# Nanobody variants against a Deinococcus DUF2283 protein

Our target is a small DUF2283 domain-containing protein from an unclassified Deinococcus. The site we are looking at is made mostly of beta strands, with a few helical and loop residues alongside.

Here is the target sequence: MEIRIDEQANAAYIRLASGKVHETRTVGEFHVDYARSGKVLGIEILGLRQYLEKHGSIKIPPRLLQQANAA

And here is the starting nanobody: QVQLVESGGGLVQAGGSLRLSCAASGSTDSIKQMGWYRQAPGKQRDFLAVITVGDHTTYADSVKGRFTISRDNAKNTAYLQMNSLKVEDTAVYYCAATVGEDPGRHYWGQGTQVTVSS

Co-folded model of the target and the binder:
Amino acid sequence: MEIRIDEQANAAYIRLASGKVHETRTVGEFHVDYARSGKVLGIEILGLRQYLEKHGSIKIPPRLLQQANAA
Amino acid sequence: QVQLVESGGGLVQAGGSLRLSCAASGSTDSIKQMGWYRQAPGKQRDFLAVITVGDHTTYADSVKGRFTISRDNAKNTAYLQMNSLKVEDTAVYYCAATVGEDPGRHYWGQGTQVTVSS
Repeated sequence: MEIRIDEQANAAYIRLASGKVHETRTVGEFHVDYARSGKVLGIEILGLRQYLEKHGSIKIPPRLLQQANAA
Repeated sequence: QVQLVESGGGLVQAGGSLRLSCAASGSTDSIKQMGWYRQAPGKQRDFLAVITVGDHTTYADSVKGRFTISRDNAKNTAYLQMNSLKVEDTAVYYCAATVGEDPGRHYWGQGTQVTVSS
């Protein structure tokens, strides 16, 4: 798991798996990147400063972590 | 690589509307999402709205209901329709794109000034 923060975009990107992004969907407060297989590749948090003020830390739903581990 | 050029900024009275355009060129087939951001003097740049190539949208709470992001895939262009403008919307507005190969990296335009007068 790799986390990249882009302060100019006020965003964080959490890389969960390797692969080419086929589709991106909104899941709760996250933009989730999927492979063609439906495997979760990564998660983007838009409005990171506001997210952290509200939640205190980055909290990834367990089902997204499970979808990143699915083959 | 991806190059972005914003247009449509200008001076508008409070309560008015503007439509911003962002034209993408270069490796446009790699773009997975485009977005609009703004930076007022002395403030950090902040997210306003994004749209994916699948037309999923996300808005910052501060502009939800007033701003609408859209795109024209045939022209590789994203738009930001801004309604009910307020003096506090005065800023430089930036277009950004991310690509599927490196989705954490943003490619930025040079910005367009929007000034809202009372």

Numbering runs sequentially along each chain and follows no antibody scheme. All structures here are computed, not measured, and each effect rests on a prediction model's score for the interface.

At the start, the binder's CDR1 reaches target Asp33 and Glu44, CDR2 lies by target Thr24 to Thr26 and His31, and CDR3 meets target Arg4, Asp6, Tyr13 and Arg15. The framework joins in around target Gln8, Ala9, Leu46 and Arg49. Each variant is built on the best design so far, which we call the parent, and is compared with it.

1. We begin in CDR3 with Glu101Pro, and the variant ranks worse. The glutamate only grazes target Lys20, and the proline has no stable partner. Elsewhere, hydrogen bonds are reshuffled and binder Thr58 leaves target Leu46. So little is lost at position 101 itself that the cost may lie in proline's restriction of the loop backbone. We keep the starting design.

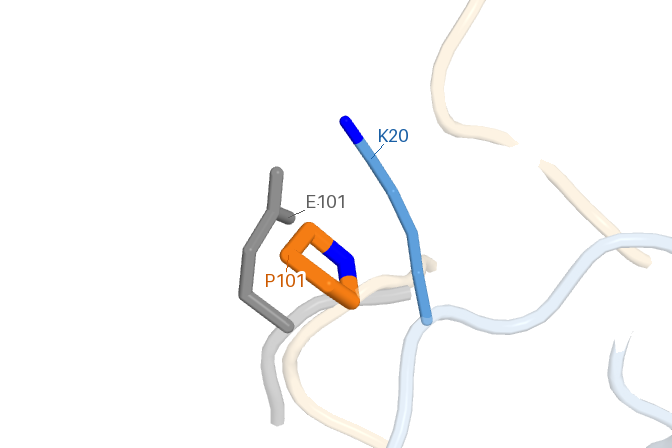
Glu101Pro is shown with the old side chain in gray, the new one in orange and the target, here Lys20, in blue. The close-ups each come from a single predicted structure, whose polar contacts are dashed; the discussion ignores those that don't recur across predictions.

2. Thr58Tyr, in CDR2, leaves computed binding about the same. The threonine hydrogen-bonds to target Thr26 and His31 and rests against His31 and Leu46. Tyrosine keeps the packing and gives up the hydrogen bonds. Perhaps the broader ring makes up for them, but there is no gain to carry forward.

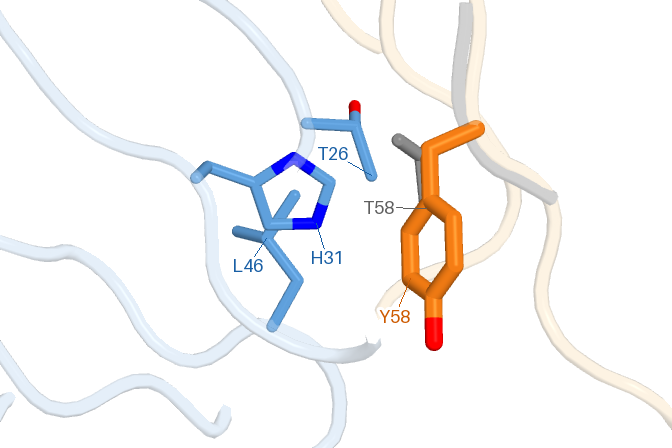
Thr58Tyr is shown with target Thr26, His31 and Leu46.

3. Now take Thr58Tyr/Pro103His, spanning CDR2 and CDR3. The predicted effect is negative. Binder Pro103 sits against the ring of target Tyr13, whereas histidine lies against Arg15, and neighboring binder Asp102 loses its salt bridge to target Arg4. The tyrosine again offers packing without hydrogen bonds. Since it is neutral alone, Pro103His is the likely cause, and the pair is dropped.

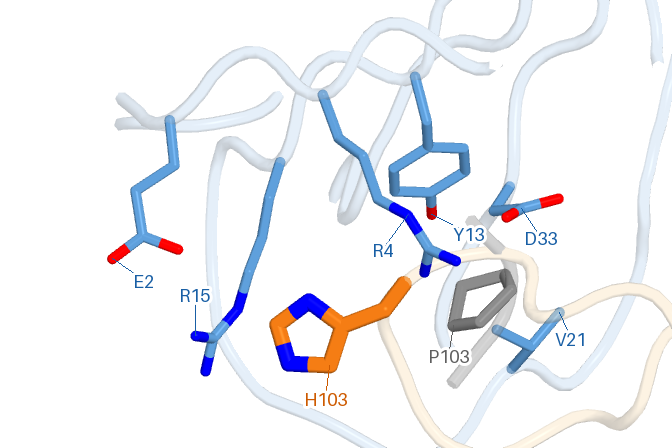
Pro103His appears among target residues including Arg4, Tyr13 and Arg15.

4. With Thr57Gln in CDR2, the variant ranks about level with the parent. The threonine makes only glancing contact with target Thr26, and the longer glutamine finds nothing steady to hold. This position seems to contribute little directly, and threonine stays.

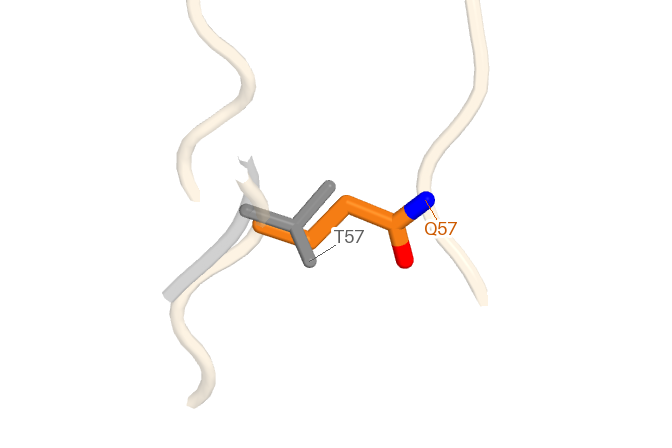
Thr57Gln is shown with no target residue near enough to draw.

5. We move to CDR1 for Lys32Arg, and computed binding goes up. The lysine forms a salt bridge with target Asp33 and touches Val21. Arginine bridges to both Asp33 and Glu44 and leans against Tyr13. Its broad guanidinium group plausibly spans these acids better than lysine's compact amine. In CDR2, binder Thr52 and His56 gain hydrogen bonds to target Thr24 and Thr26, respectively, while some framework hydrogen bonds disappear. This variant becomes the parent.

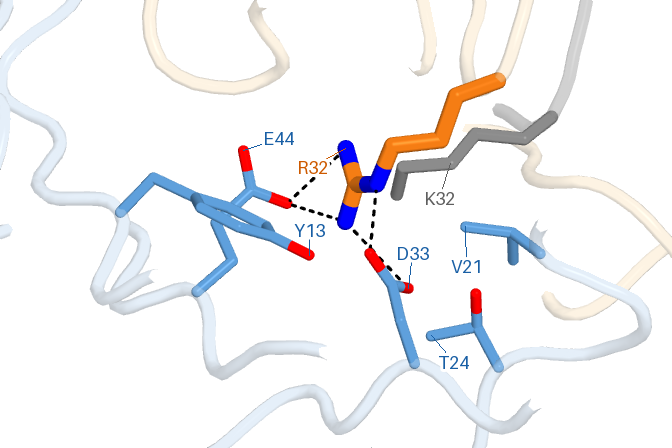
Lys32Arg is shown with target Tyr13, Val21, Thr24, Asp33 and Glu44.

6. Val53Ile/His106Phe, in CDR2 and CDR3, is inferior by the score. The valine touches target His22, but isoleucine makes no lasting contact. Phenylalanine gives up the histidine's hydrogen bonds to target Asp6, stays against Asp6 and Ala9, and reaches Ala11. The CDR2 hydrogen bonds we just gained also vanish. This variant alone cannot tell us which replacement is responsible, and the parent stands.

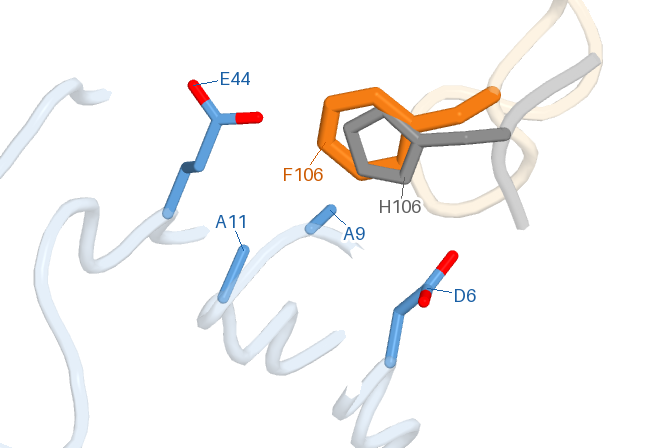
His106Phe is shown with target Asp6, Ala9, Ala11 and Glu44.

7. Next comes Arg32Pro/Asp102Asn, in CDR1 and CDR3, which is predicted to bind more weakly. Proline touches target Val21 but cannot replace the arginine's salt bridges to Asp33 and Glu44. Asparagine loses the aspartate's salt bridge to target Arg4, and the whole binder shifts its position. Lost charge pairing is a reasonable explanation, though we cannot divide the effect between the replacements. Both charged residues stay.

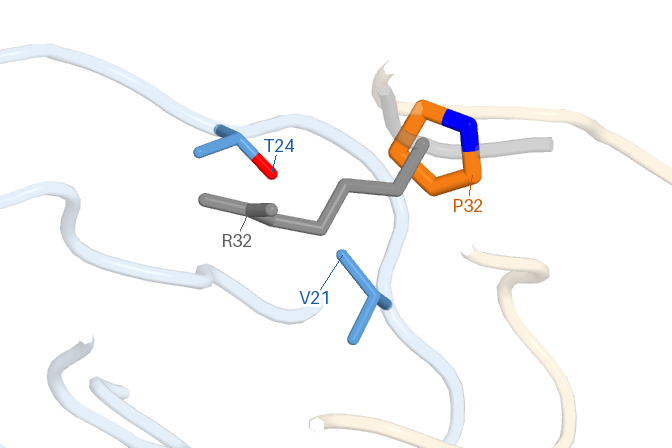
Arg32Pro is shown near target Val21 and Thr24, with the old binder laid onto the new pose.

8. What about Val53Ile on its own? It ranks worse. Where valine rests against target His22, isoleucine only skims the stretch from Val21 to Thr24, and binder Thr52 loses its hydrogen bond to target Thr24. Even an extra methylene may be enough to unseat this part of CDR2. That could also account for variant 6, and we keep valine.

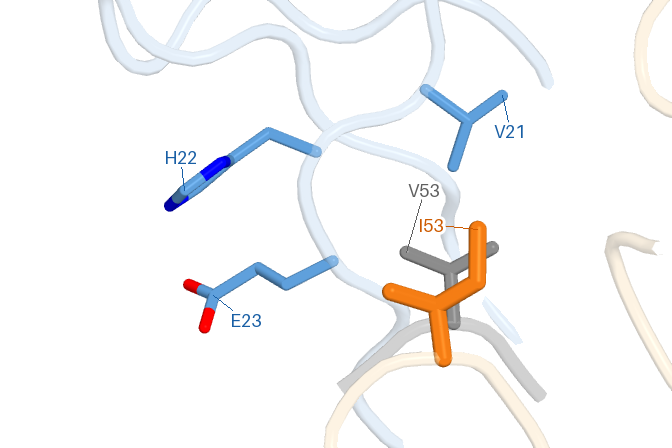
Val53Ile is shown with target Val21, His22 and Glu23.

9. Gly100Gln/His106Phe puts both replacements in CDR3, and the predicted effect is positive. Glutamine keeps the backbone hydrogen bond that glycine makes to target Arg15, and it also lies against target Val21 and hydrogen-bonds to that residue's backbone. Phenylalanine loses the histidine's side-chain hydrogen bond to target Asp6, retains the backbone one, and extends its contact from Asp6 and Ala9 to Ala11. A nonpolar ring should suit those alanines, and glutamine has a reach that glycine lacks, but neither replacement is tested alone. Both pass into the new parent.

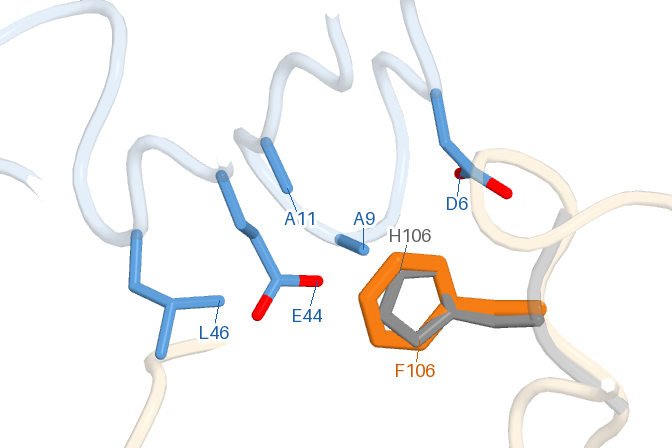
His106Phe is shown with target Asp6, Ala9, Ala11, Glu44 and Leu46.

10. Back in CDR2, with Val53Gln, computed binding goes down. In this parent the valine contacts target Val21, and glutamine exchanges that for a hydrogen bond to the backbone of target His22. Meanwhile, binder Thr52 and His56 lose their hydrogen bonds to target Thr24. As with isoleucine, a larger side chain appears to disturb its neighbors, so valine remains.

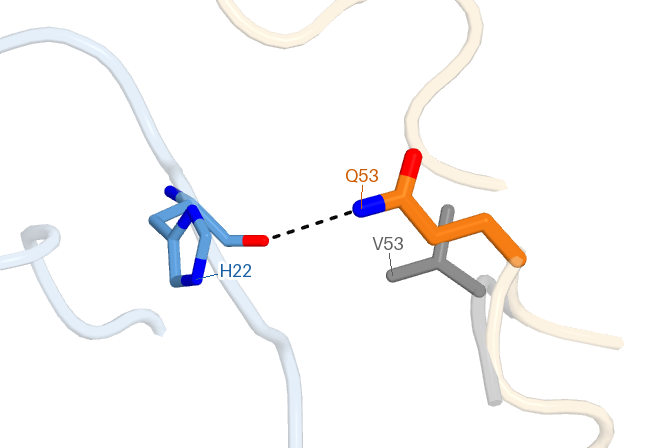
Val53Gln is shown beside target His22, with the old binder laid onto the new pose.

11. Staying in CDR2, we come to His56Val/Thr58Ser, which ranks far worse. The histidine lies along target Thr24 and Arg25, hydrogen-bonding to the Thr24 backbone and to Thr26. Valine has no polar side-chain atoms and scarcely reaches Thr24. Serine swaps the threonine's packing against target His31 for a hydrogen bond, and binder Thr52, Val53 and Phe106 lose contacts too. The missing histidine is a plausible cause, although the serine may contribute. Neither replacement is kept.

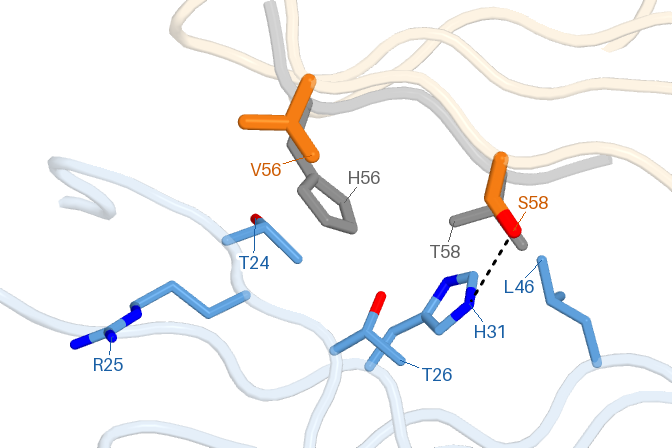
His56Val/Thr58Ser is shown with target Thr24, Arg25, Thr26, His31 and Leu46.

12. In CDR3, Pro103Ala/Phe106Leu is far inferior by the score. In the parent, the proline fits against target Tyr13 and Arg15, and the phenylalanine covers Asp6, Ala9 and Ala11. The variant cannot be placed reliably on the target, so we have no new contacts to read. Removing both rings may cost the loop its shape as well as contact surface, but that is an inference. The parent is unchanged.

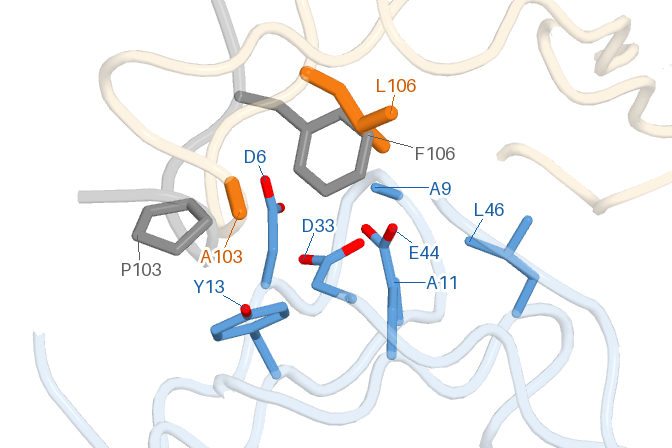
Pro103Ala/Phe106Leu appears with target residues including Asp6, Ala9, Ala11 and Tyr13.

13. Thr52Phe, in CDR2, gives a variant that is predicted to bind more tightly. The threonine touches target Thr24 and hydrogen-bonds to it, while phenylalanine lies against both Thr24 and His31. Next door, binder Val53 gains contact with target Glu23 and a backbone-to-backbone hydrogen bond with Thr24. There are losses too: binder His56 lets go of target Thr24, and binder Gln33 loses its hydrogen bond to target Glu44. The wider packing and the backbone pairing apparently outweigh them, and this is our new parent.

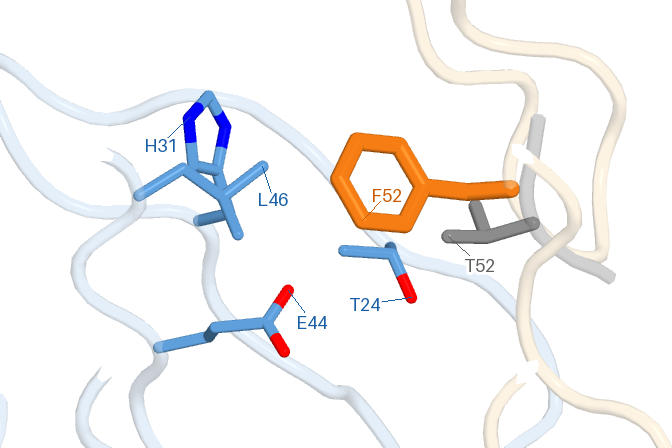
Thr52Phe is shown with target Thr24, His31, Glu44 and Leu46.

14. For Asp55Gly/His56Asn, also in CDR2, the predicted effect is roughly neutral. Position 55 has no stable target contact before or after. Asparagine gives up the histidine's contacts with target Arg25 and Thr26 but hydrogen-bonds to the backbone of Thr24. It seems another polar side chain can hold this strand in a different way. We stay with the parent.

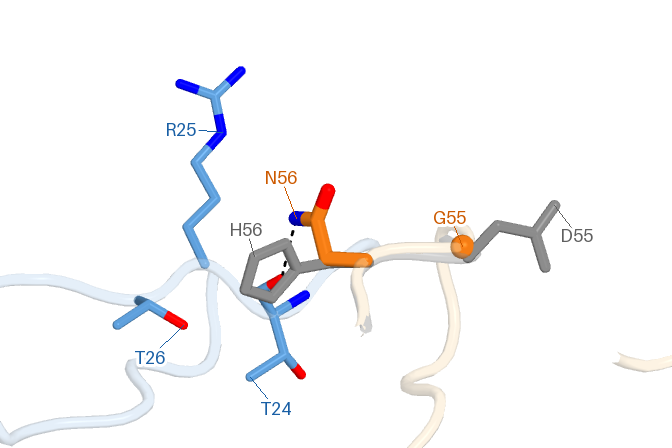
Asp55Gly/His56Asn is shown with target Thr24, Arg25 and Thr26.

15. Gly54Asn, in the same loop, ranks about the same as the parent. Glycine only brushes target His22 and Glu23, whereas asparagine rests on Glu23 and hydrogen-bonds to the Thr24 backbone. However, binder Val53 loses its own backbone bond to target Thr24 and its contact with Val21. This looks like an even trade, and glycine is retained.

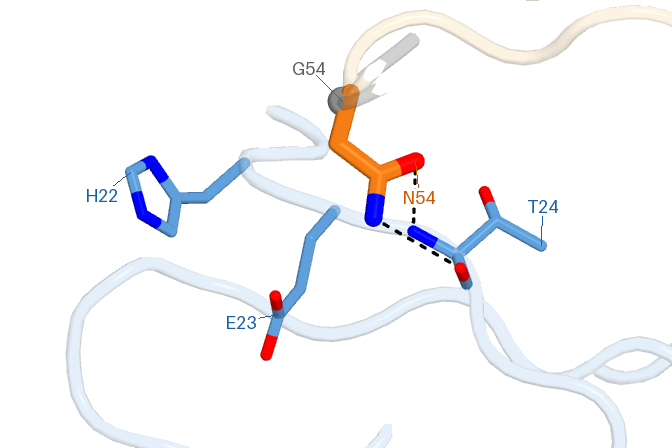
Gly54Asn is shown with target His22, Glu23 and Thr24.

16. With His56Ile, again in CDR2, computed binding goes down. The histidine contacts target Arg25 and Thr26 and hydrogen-bonds to Thr26, while isoleucine simply leans on Thr24. Together with the valine and asparagine variants, this suggests that position 56 needs a side chain able to hydrogen-bond to the strand. Histidine stays.

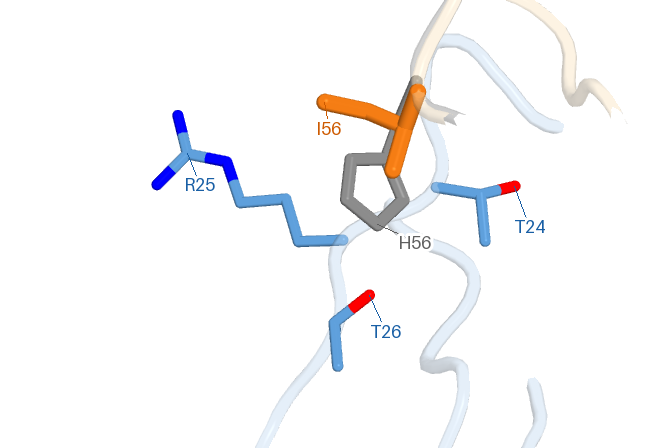
His56Ile is shown with target Thr24, Arg25 and Thr26.

The best design overall is therefore variant 13, which carries Lys32Arg/Thr52Phe/Gly100Gln/His106Phe. It ranks far better than the starting nanobody, and its interface is predicted with confidence.

Here is its sequence: QVQLVESGGGLVQAGGSLRLSCAASGSTDSIRQMGWYRQAPGKQRDFLAVIFVGDHTTYADSVKGRFTISRDNAKNTAYLQMNSLKVEDTAVYYCAATVQEDPGRFYWGQGTQVTVSS

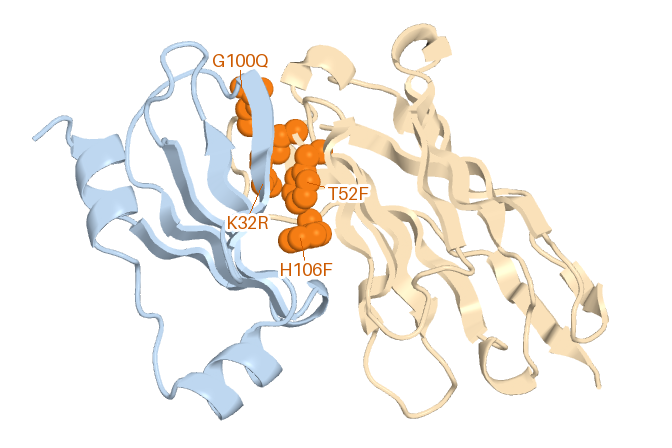
The whole final complex is shown with the target in pale blue, the binder in pale orange and the side chains that differ from the start as orange spheres.

So what does this target want from a binder? In CDR1, the predictions favor arginine at 32, pairing with target Asp33 and Glu44. In CDR2, they favor an aromatic ring at 52 against target Thr24 and His31, a compact valine at 53 whose backbone pairs with Thr24, and a hydrogen-bonding side chain at 56.

In CDR3, they favor glutamine at 100 together with phenylalanine at 106, the former by target Val21 and the latter over Ala9 and Ala11. They also favor keeping proline at 103 against target Tyr13 and, less certainly, aspartate at 102 opposite target Arg4. Binder framework residues Tyr37, Phe47 and Trp108 cover target Gln8, Ala9 and Leu46 between them, though no variant tests their role.

The replacements tried at binder positions 54, 55 and 57, and tyrosine at 58, are tolerated without predicted gain. What the predictions tell us to avoid is proline at 101, a larger side chain at 53, an aliphatic one at 56, removing the charges at 32 and 102 together, and removing the rings at 103 and 106 together.